# Recognizing HypA with a minibinder

The nickel-binding hydrogenase maturation factor HypA, here from Desulfovibrionaceae, posed a problem of mixed chemistry. The site combined an exposed strand edge, hydrophobic side chains and loops bearing charges. A partner had to fit this uneven surface while compensating polar groups for the water they lost.

Target: MHEMSIVESILGILREEMVKYDGQKLKKVTLKNGRLAGVVTESLQFAWEALIPGGEFDGAELEIIEVPVKVACGECGEVFSPEHTRCMPCPKCEALLGHKVLEGKELLIDSIEVDDQQ

Starting binder: RRIHIRRKLKLIQYKNVLGNLIEANSAYIIMKIKQDPNIDLDYYLDKFYNDIIDQMEDLVKDDPEDYDKIKDWAEEQLDEHFSYIRYVQEEYKQ

Predicted starting complex, target first:
Amino acid sequence: MHEMSIVESILGILREEMVKYDGQKLKKVTLKNGRLAGVVTESLQFAWEALIPGGEFDGAELEIIEVPVKVACGECGEVFSPEHTRCMPCPKCEALLGHKVLEGKELLIDSIEVDDQQ
Amino acid sequence: RRIHIRRKLKLIQYKNVLGNLIEANSAYIIMKIKQDPNIDLDYYLDKFYNDIIDQMEDLVKDDPEDYDKIKDWAEEQLDEHFSYIRYVQEEYKQ
């Protein structure tokens, strides 16, 4: 959908960060992509491969760590990982609403790898 | 060498997460309507609204400058979904 614009946003953040590492080459970017953030990992990878070659970060690799959803049931407190983001039945009490999201909301650049020489 | 920077994609993250939660609540309420078209919709929509606002506040708590923008966006999404849900209930009653 708009994974190309997401990669453009990532490149903007990387430009800001790489000012600190002037003279060094960006080798790898690690993203955390929570399943509740709704970005398809494969689409994001494809957008990266479309935008990176020939540009300022040519050759940089993208690693995406997908973070599954983890919730605490609002009715009974059971902690579980729902199979689907649109339907989250509690395995203990079958409640479908009111869950507190503990994990899976992430959409962030977790780390970068840099090299001293080009 | 590996450097942990933990830089968020703020507005994109917030809208995607809230959008998915809004879709999940909408789907649940529509399912309830299909099972019983005479449910107290005001009760379910009030819970829906409050759950989304609570999650929005938790999600953007470290970025108060984005709060009003994200709240306005979320309420627009909620208004659109509420209108559709009310339409669905009316269709299933008759």
């Amino acid at each position: 959908m708009h994974e190309m614009s997401i990669v453009e946003s990532i490149l903007g953040i990387l430009r800001e960060e790489m000012v600190k590492y002037d003279g060094q080459k960006l080798k790898k970017v690690t993203l955390k992509n929570g399943r509740l953030a709704g970005v398809v990992t494969e689409s994001l990878q494809f957008a990266w491969e479309a935008l990176i070659p020939g540009g300022e970060f040519d050759g940089a690799e993208l690693e995406i760590i997908e973070v599954p959803v983890k919730v605490a049931c609002g009715e009974c407190g059971e902690v579980f990982s729902p199979e689907h983001t649109r339907c989250m039945p509690c395995p203990k009490c079958e409640a479908l609403l009111g869950h507190k999201v503990l994990e899976g909301k992430e959409l962030l650049i977790d780390s970068i790898e840099v090299d001293d020489q080009q | 060498r590996r450097i942990h920077i933990r830089r968020k994609l703020k507005l994109i993250q917030y809208k995607n997460v809230l959008g998915n939660l809004i879709e999940a609540n909408s789907a649940y309420i529509i399912m309830k309507i299909k099972q019983d078209p005479n449910i107290d919709l005001d009760y379910y929509l009030d819970k829906f609204y409050n759950d989304i606002i609570d999650q929005m506040e938790d999600l953007v708590k470290d970025d108060p400058e984005d709060y009003d923008k994200i709240k306005d966006w979320a309420e627009e999404q909620l208004d659109e979904h509420f209108s559709y849900i009310r339409y669905v209930q009316e269709e299933y009653k008759q």

Every structure and outcome here reflects a computational prediction of the interface, not an experiment. Each round was compared with the current lead, the best design up to that point. Mutated residues belong to the binder, and their contact partners to the target.

## Round 1

Arg7 to His was combined with Val17 to Tyr. Arg7, in the loop after the binder's strand, had formed salt bridges with target Glu16 and Glu17, touched Ile13 and paired with the Ile109 backbone. Val17, in the first helix, had rested against Leu36, Ala37 and Lys105.

Predicted affinity fell. The variant could not be placed reliably, so lost charge pairing and crowding by tyrosine remained only possible causes.

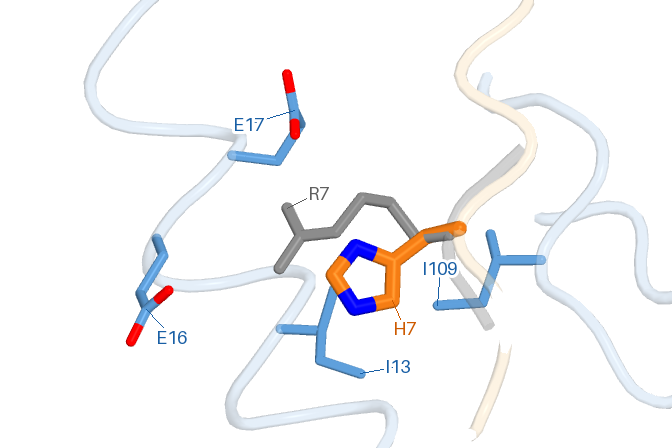
Arg7 to His, with the old side chain gray, the new one orange, and target Ile13, Glu16, Glu17 and Ile109 blue. Here and below, any dashes link polar atoms that lie close in one sampled model; the text counts only contacts that most of the models share.

## Round 2

The second helix received Asp51 to Asn and Gln55 to Asn. Asp51 had only grazed target Gly98, as Gln55 had His99 and Val101.

This was a better predicted binder and became the current lead. Asn51 lay against Gly98 and hydrogen-bonded to the His99 backbone, while Asn55 bonded to the backbones of His99 and Val101. Short amides apparently suited this stretch of main chain, though their contributions were not separated here.

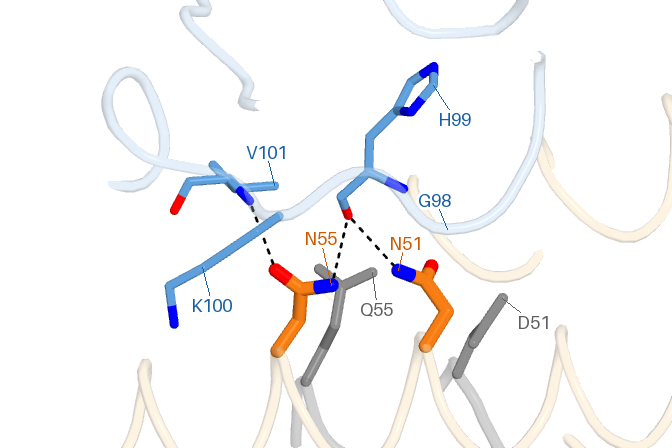
Asp51 to Asn and Gln55 to Asn beside target Gly98, His99, Lys100 and Val101.

## Round 3

Asp58 to Gln replaced a second-helix carboxylate that had formed salt bridges with target Lys100 and Lys105.

The mutation was predicted to weaken binding. Neutral Gln58 scarcely reached Lys105, suggesting that the charge pairing mattered.

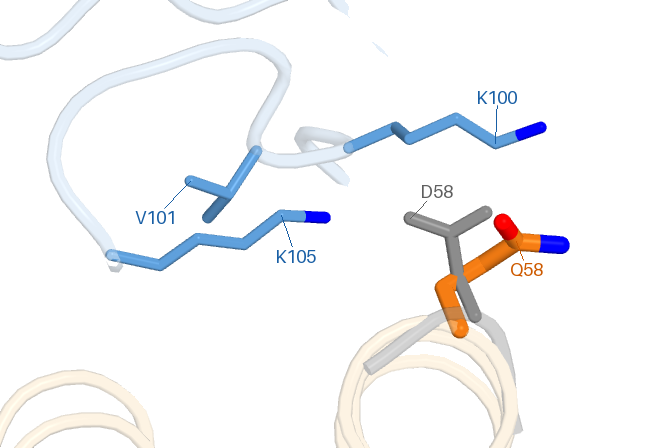
Asp58 to Gln near target Lys100, Val101 and Lys105.

## Round 4

Leu21 to Phe accompanied Asp58 to Glu. Leu21, in the first helix, had contacted target Leu36 and Val101, and Asp58 had paired with Lys100 and Lys105.

The result was a poorer predicted binder. Phe21 additionally reached Met88 and His99, whereas Glu58 touched Lys100 without either salt bridge. The longer acid may have misplaced its charge, although the ring could also have been responsible.

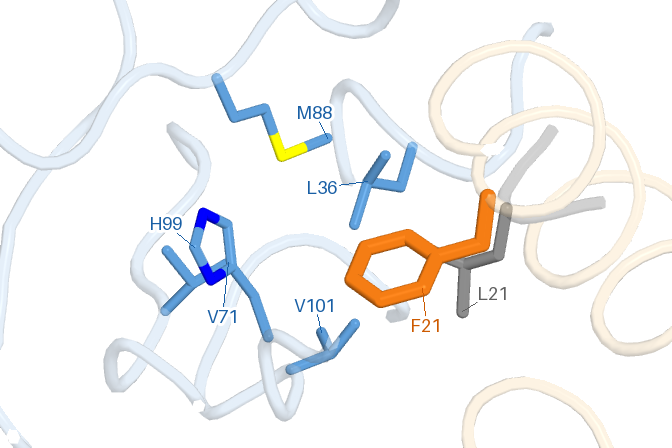
Leu21 to Phe among target Leu36, Met88, His99 and Val101.

## Round 5

Arg2 to Phe in the strand came with Gln13 to Phe in the first helix. Arg2 had hydrogen-bonded to target Ser111. Gln13 had bonded to the Lys105 backbone and leaned on Leu107.

Predicted affinity fell sharply, and no dependable arrangement of the complex emerged. Phenylalanine side chains cannot supply such hydrogen bonds, a plausible liability at either position.

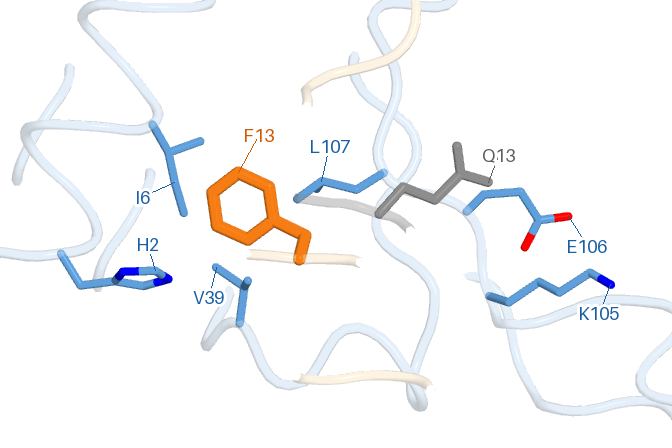
Gln13 to Phe near target Lys105, Glu106 and Leu107.

## Round 6

The mutations were Ile3 to Met and Asn16 to Trp. Ile3, in the strand, had touched target Tyr21 and Ile112, pairing with the latter's backbone. Asn16, in the first helix, had hydrogen-bonded to the Ala37 backbone.

Together they were predicted to weaken binding. Met3 kept those contacts and added Val114, while Trp16 covered His2, Ala37 and Gly38 but lost the hydrogen bond. Broader contact perhaps failed to repay that loss.

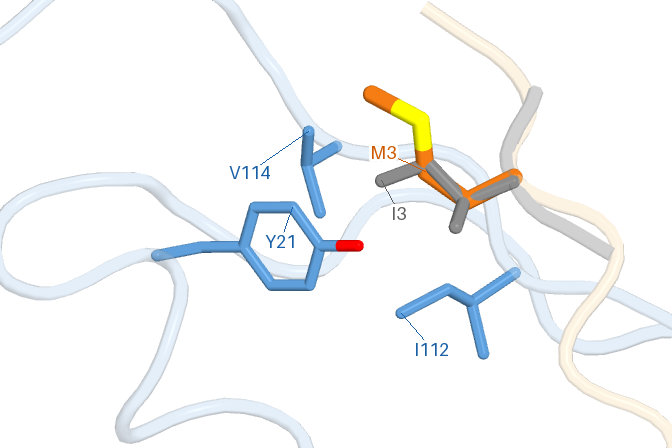
Ile3 to Met beside target Tyr21, Ile112 and Val114.

## Round 7

Asn51 to Asp and Asp54 to Arg altered the second helix. Asn51 had engaged target Gly98 and the His99 backbone, while Asp54 had lacked a consistent partner.

Predicted affinity fell. Both new residues bonded to the Gly98 backbone, but the bond to His99 disappeared, as did that from binder Asn55 to Val101. The rearranged network was probably less favorable.

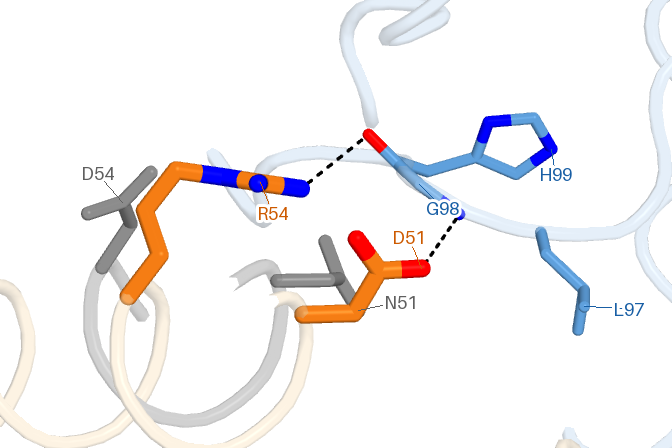
Asn51 to Asp and Asp54 to Arg near target Leu97, Gly98 and His99.

## Round 8

Asn25 to Leu changed a first-helix residue that had rested on target Leu97.

Predicted affinity rose, and this variant became the current lead. Leu25 touched the same residue, so the likely benefit was a nonpolar partner for Leu97 in place of an amide that was costly to dehydrate.

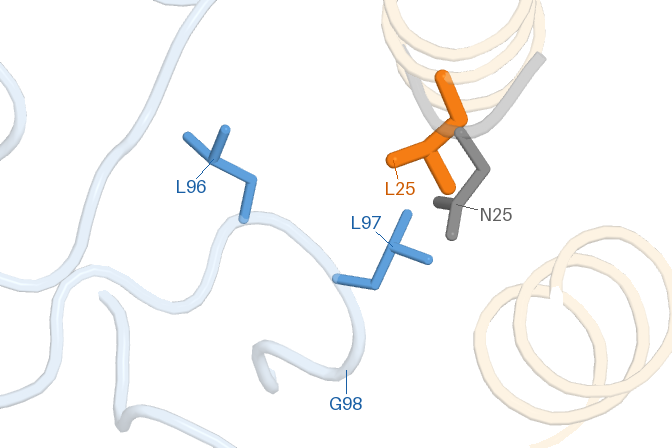
Asn25 to Leu beside target Leu96, Leu97 and Gly98.

## Round 9

Asp58 to His replaced the acid that, in the current lead, formed a salt bridge with target Lys105.

A poorer predicted binder resulted. His58 touched Lys100 and hydrogen-bonded to Lys105, apparently an inadequate substitute for the ion pair that glutamine and glutamate had also lacked.

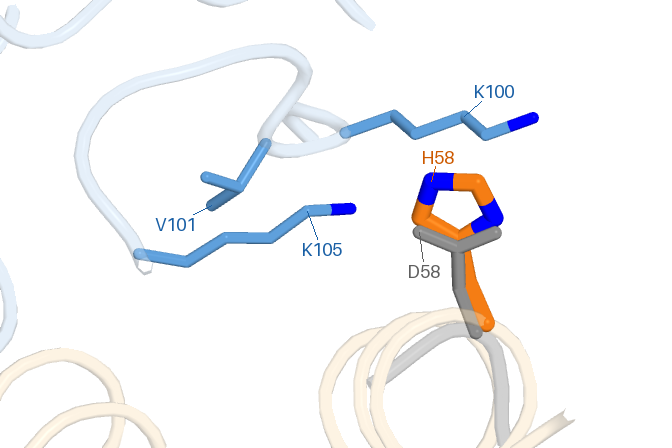
Asp58 to His near target Lys100, Val101 and Lys105.

## Round 10

Asn51 to Asp was tested alone, replacing the amide that touched target Gly98 and bonded to the His99 backbone.

The reversal was predicted to weaken binding. Asp51 remained against Gly98 and bonded to its backbone instead. This isolated a benefit of Asn51, plausibly because an amide can donate a hydrogen bond and a carboxylate cannot.

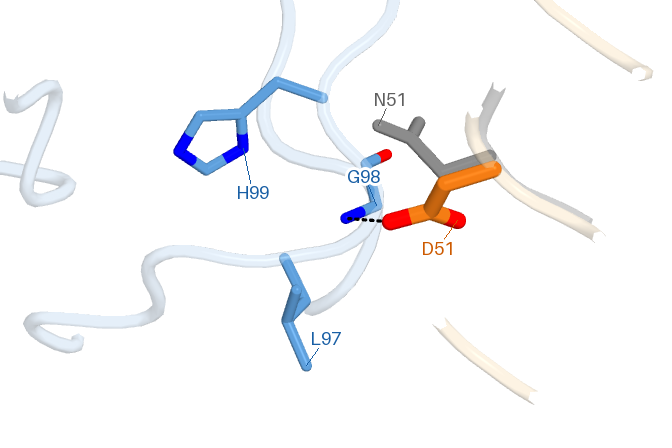
Asn51 to Asp beside target Leu97, Gly98 and His99.

## Round 11

Arg6 to Lys was paired with Gln13 to Glu. Loop residue Arg6 had made backbone bonds with target Ile109 and Asp110 and a salt bridge to Asp110, close to the like-charged Lys32. Gln13 had engaged Leu107 and the Lys105 backbone.

The variant was a far poorer predicted binder. Lys6 preserved arginine's interactions, but Glu13 lay against Lys105, Glu106 and Leu107 without the hydrogen bond. Suspicion therefore fell on exchanging a donor for an acid beside Glu106, although that mutation was not isolated.

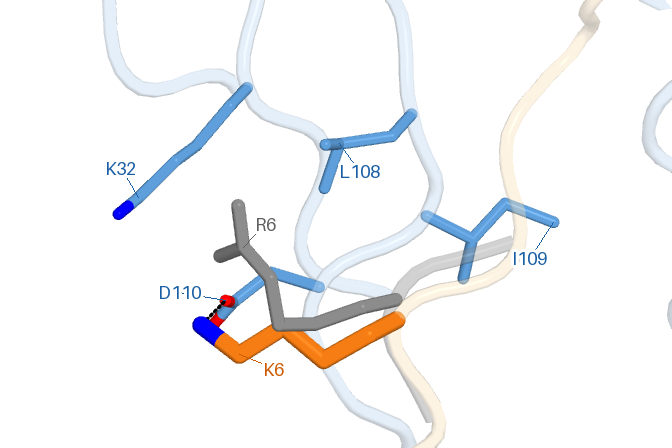
Arg6 to Lys near target Lys32, Ile109 and Asp110.

## Round 12

Asn16 to Val replaced the amide that lay on target Ala37 and bonded to its backbone.

Predicted affinity fell steeply. Val16 still touched Ala37 but, like tryptophan, made no hydrogen bond there. That bond was probably important, and valine's modest helix propensity may have added to the cost.

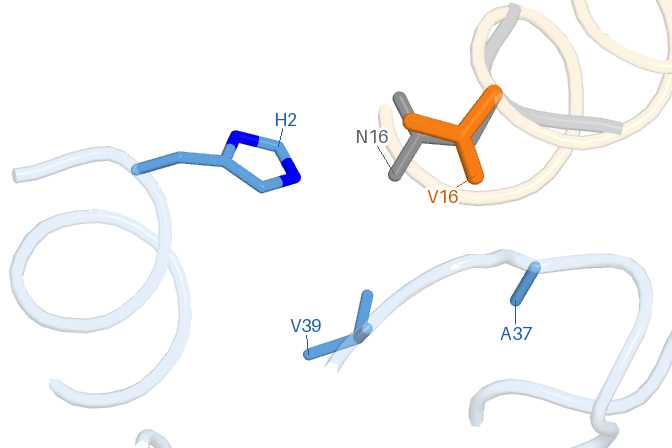
Asn16 to Val beside target His2, Ala37 and Val39.

## Round 13

Ile3 to Thr came with Arg7 to Leu. Ile3 had contacted target Tyr21, Val114 and the Ile112 backbone. Arg7 had engaged Glu16, Glu17, Ile13 and the Ile109 backbone.

The pair was predicted to weaken binding greatly. Thr3 only brushed Ile112, and Leu7 merely rested on Ile109. The salt bridges and both residues' backbone bonds vanished, suggesting that the extended segment had loosened.

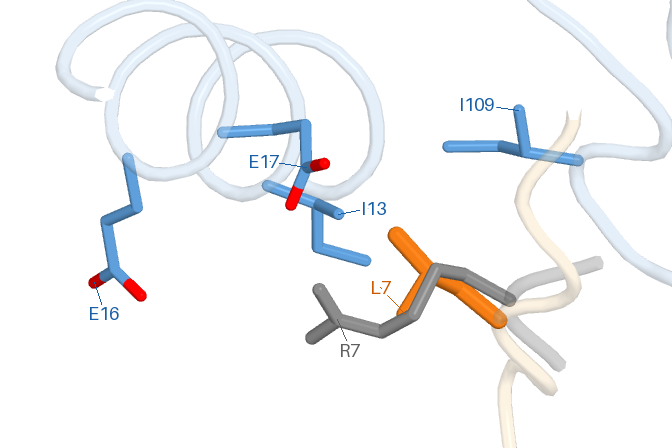
Arg7 to Leu near target Ile13, Glu16, Glu17 and Ile109.

## Round 14

Leu11 to Glu changed a first-helix position without a persistent target contact.

The mutation was predicted to strengthen binding and was carried into the current lead. Glu11 had no steady partner either, so contacts did not explain the gain. A charged side chain may simply have suited an exposed position.

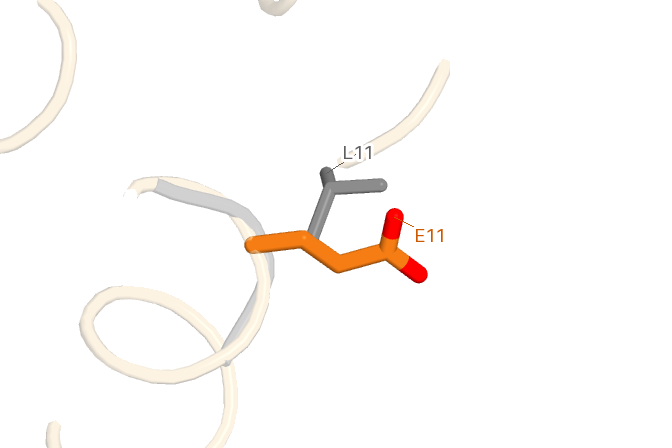
Leu11 to Glu, with no target residue close enough to be drawn.

## Round 15

Arg6 to Asn removed the positive charge that paired with target Asp110 and sat near Lys32.

Predicted affinity was essentially unchanged, and the current lead was retained. Asn6 kept the backbone bonds to Ile109 and Asp110, while binder Arg2 took up a salt bridge with Asp110. That exchange, with less repulsion from Lys32, may have balanced the loss.

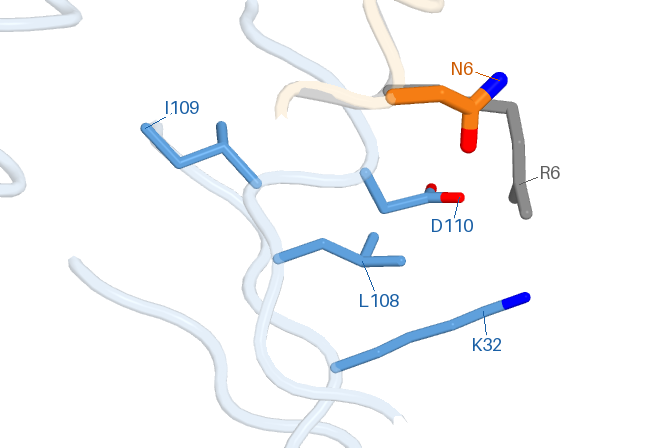
Arg6 to Asn near target Lys32, Ile109 and Asp110.

## Round 16

Leu59 to Phe enlarged a second-helix residue that had lain against target Lys105.

This gave a poorer predicted binder. Phe59 still met Lys105, and binder Asp54 gained a salt bridge to Lys100, so the contacts offered no clear explanation.

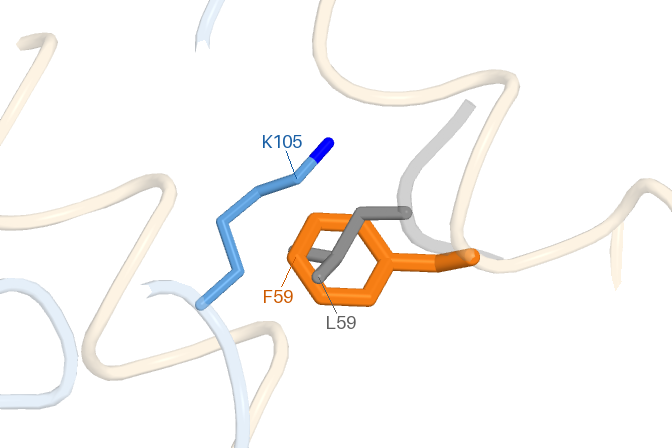
Leu59 to Phe beside target Lys105.

## What the predictions favored

The best design in the series came from round 14 and was a far better predicted binder than the start. It carried Leu11 to Glu, Asn25 to Leu, Asp51 to Asn and Gln55 to Asn.

Final binder: RRIHIRRKLKEIQYKNVLGNLIEALSAYIIMKIKQDPNIDLDYYLDKFYNNIIDNMEDLVKDDPEDYDKIKDWAEEQLDEHFSYIRYVQEEYKQ

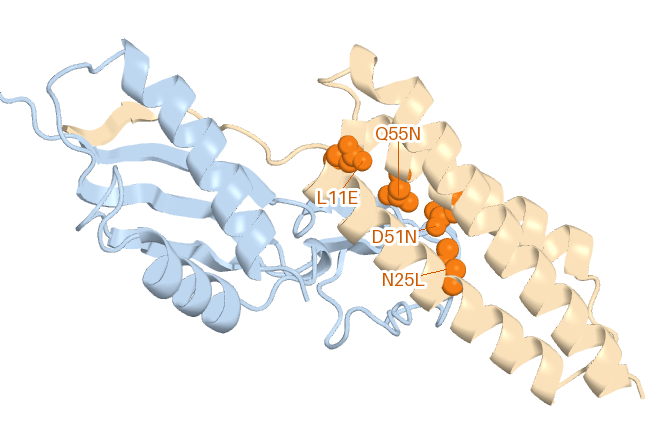
The final complex, with the target pale blue, the binder pale orange and side chains differing from the start as orange spheres.

The predictions favored an extended binder segment paired with the target's strand edge, with hydrophobic Ile3 against target Tyr21 and cationic Arg7 facing Glu16 and Glu17, although both positions were varied only in combinations. Binder position 6 tolerated losing its charge with its backbone bonds intact.

Along the helices, the preference was for neutral amides aimed at the target's main chain: most clearly binder Asn16 and Asn51, with Gln13 and Asn55 supported by paired mutations. The favored design also set Leu25 against target Leu97, the short acid Asp58 against Lys105, and Glu11 outside the direct contacts.

The changes to avoid, by these predictions, were exchanging those amides for acids or hydrophobic groups and disturbing the salt bridges at binder positions 7 and 58. Added aromatic bulk also fared poorly, alone at position 59 and in combinations elsewhere, even when it reached more of the target.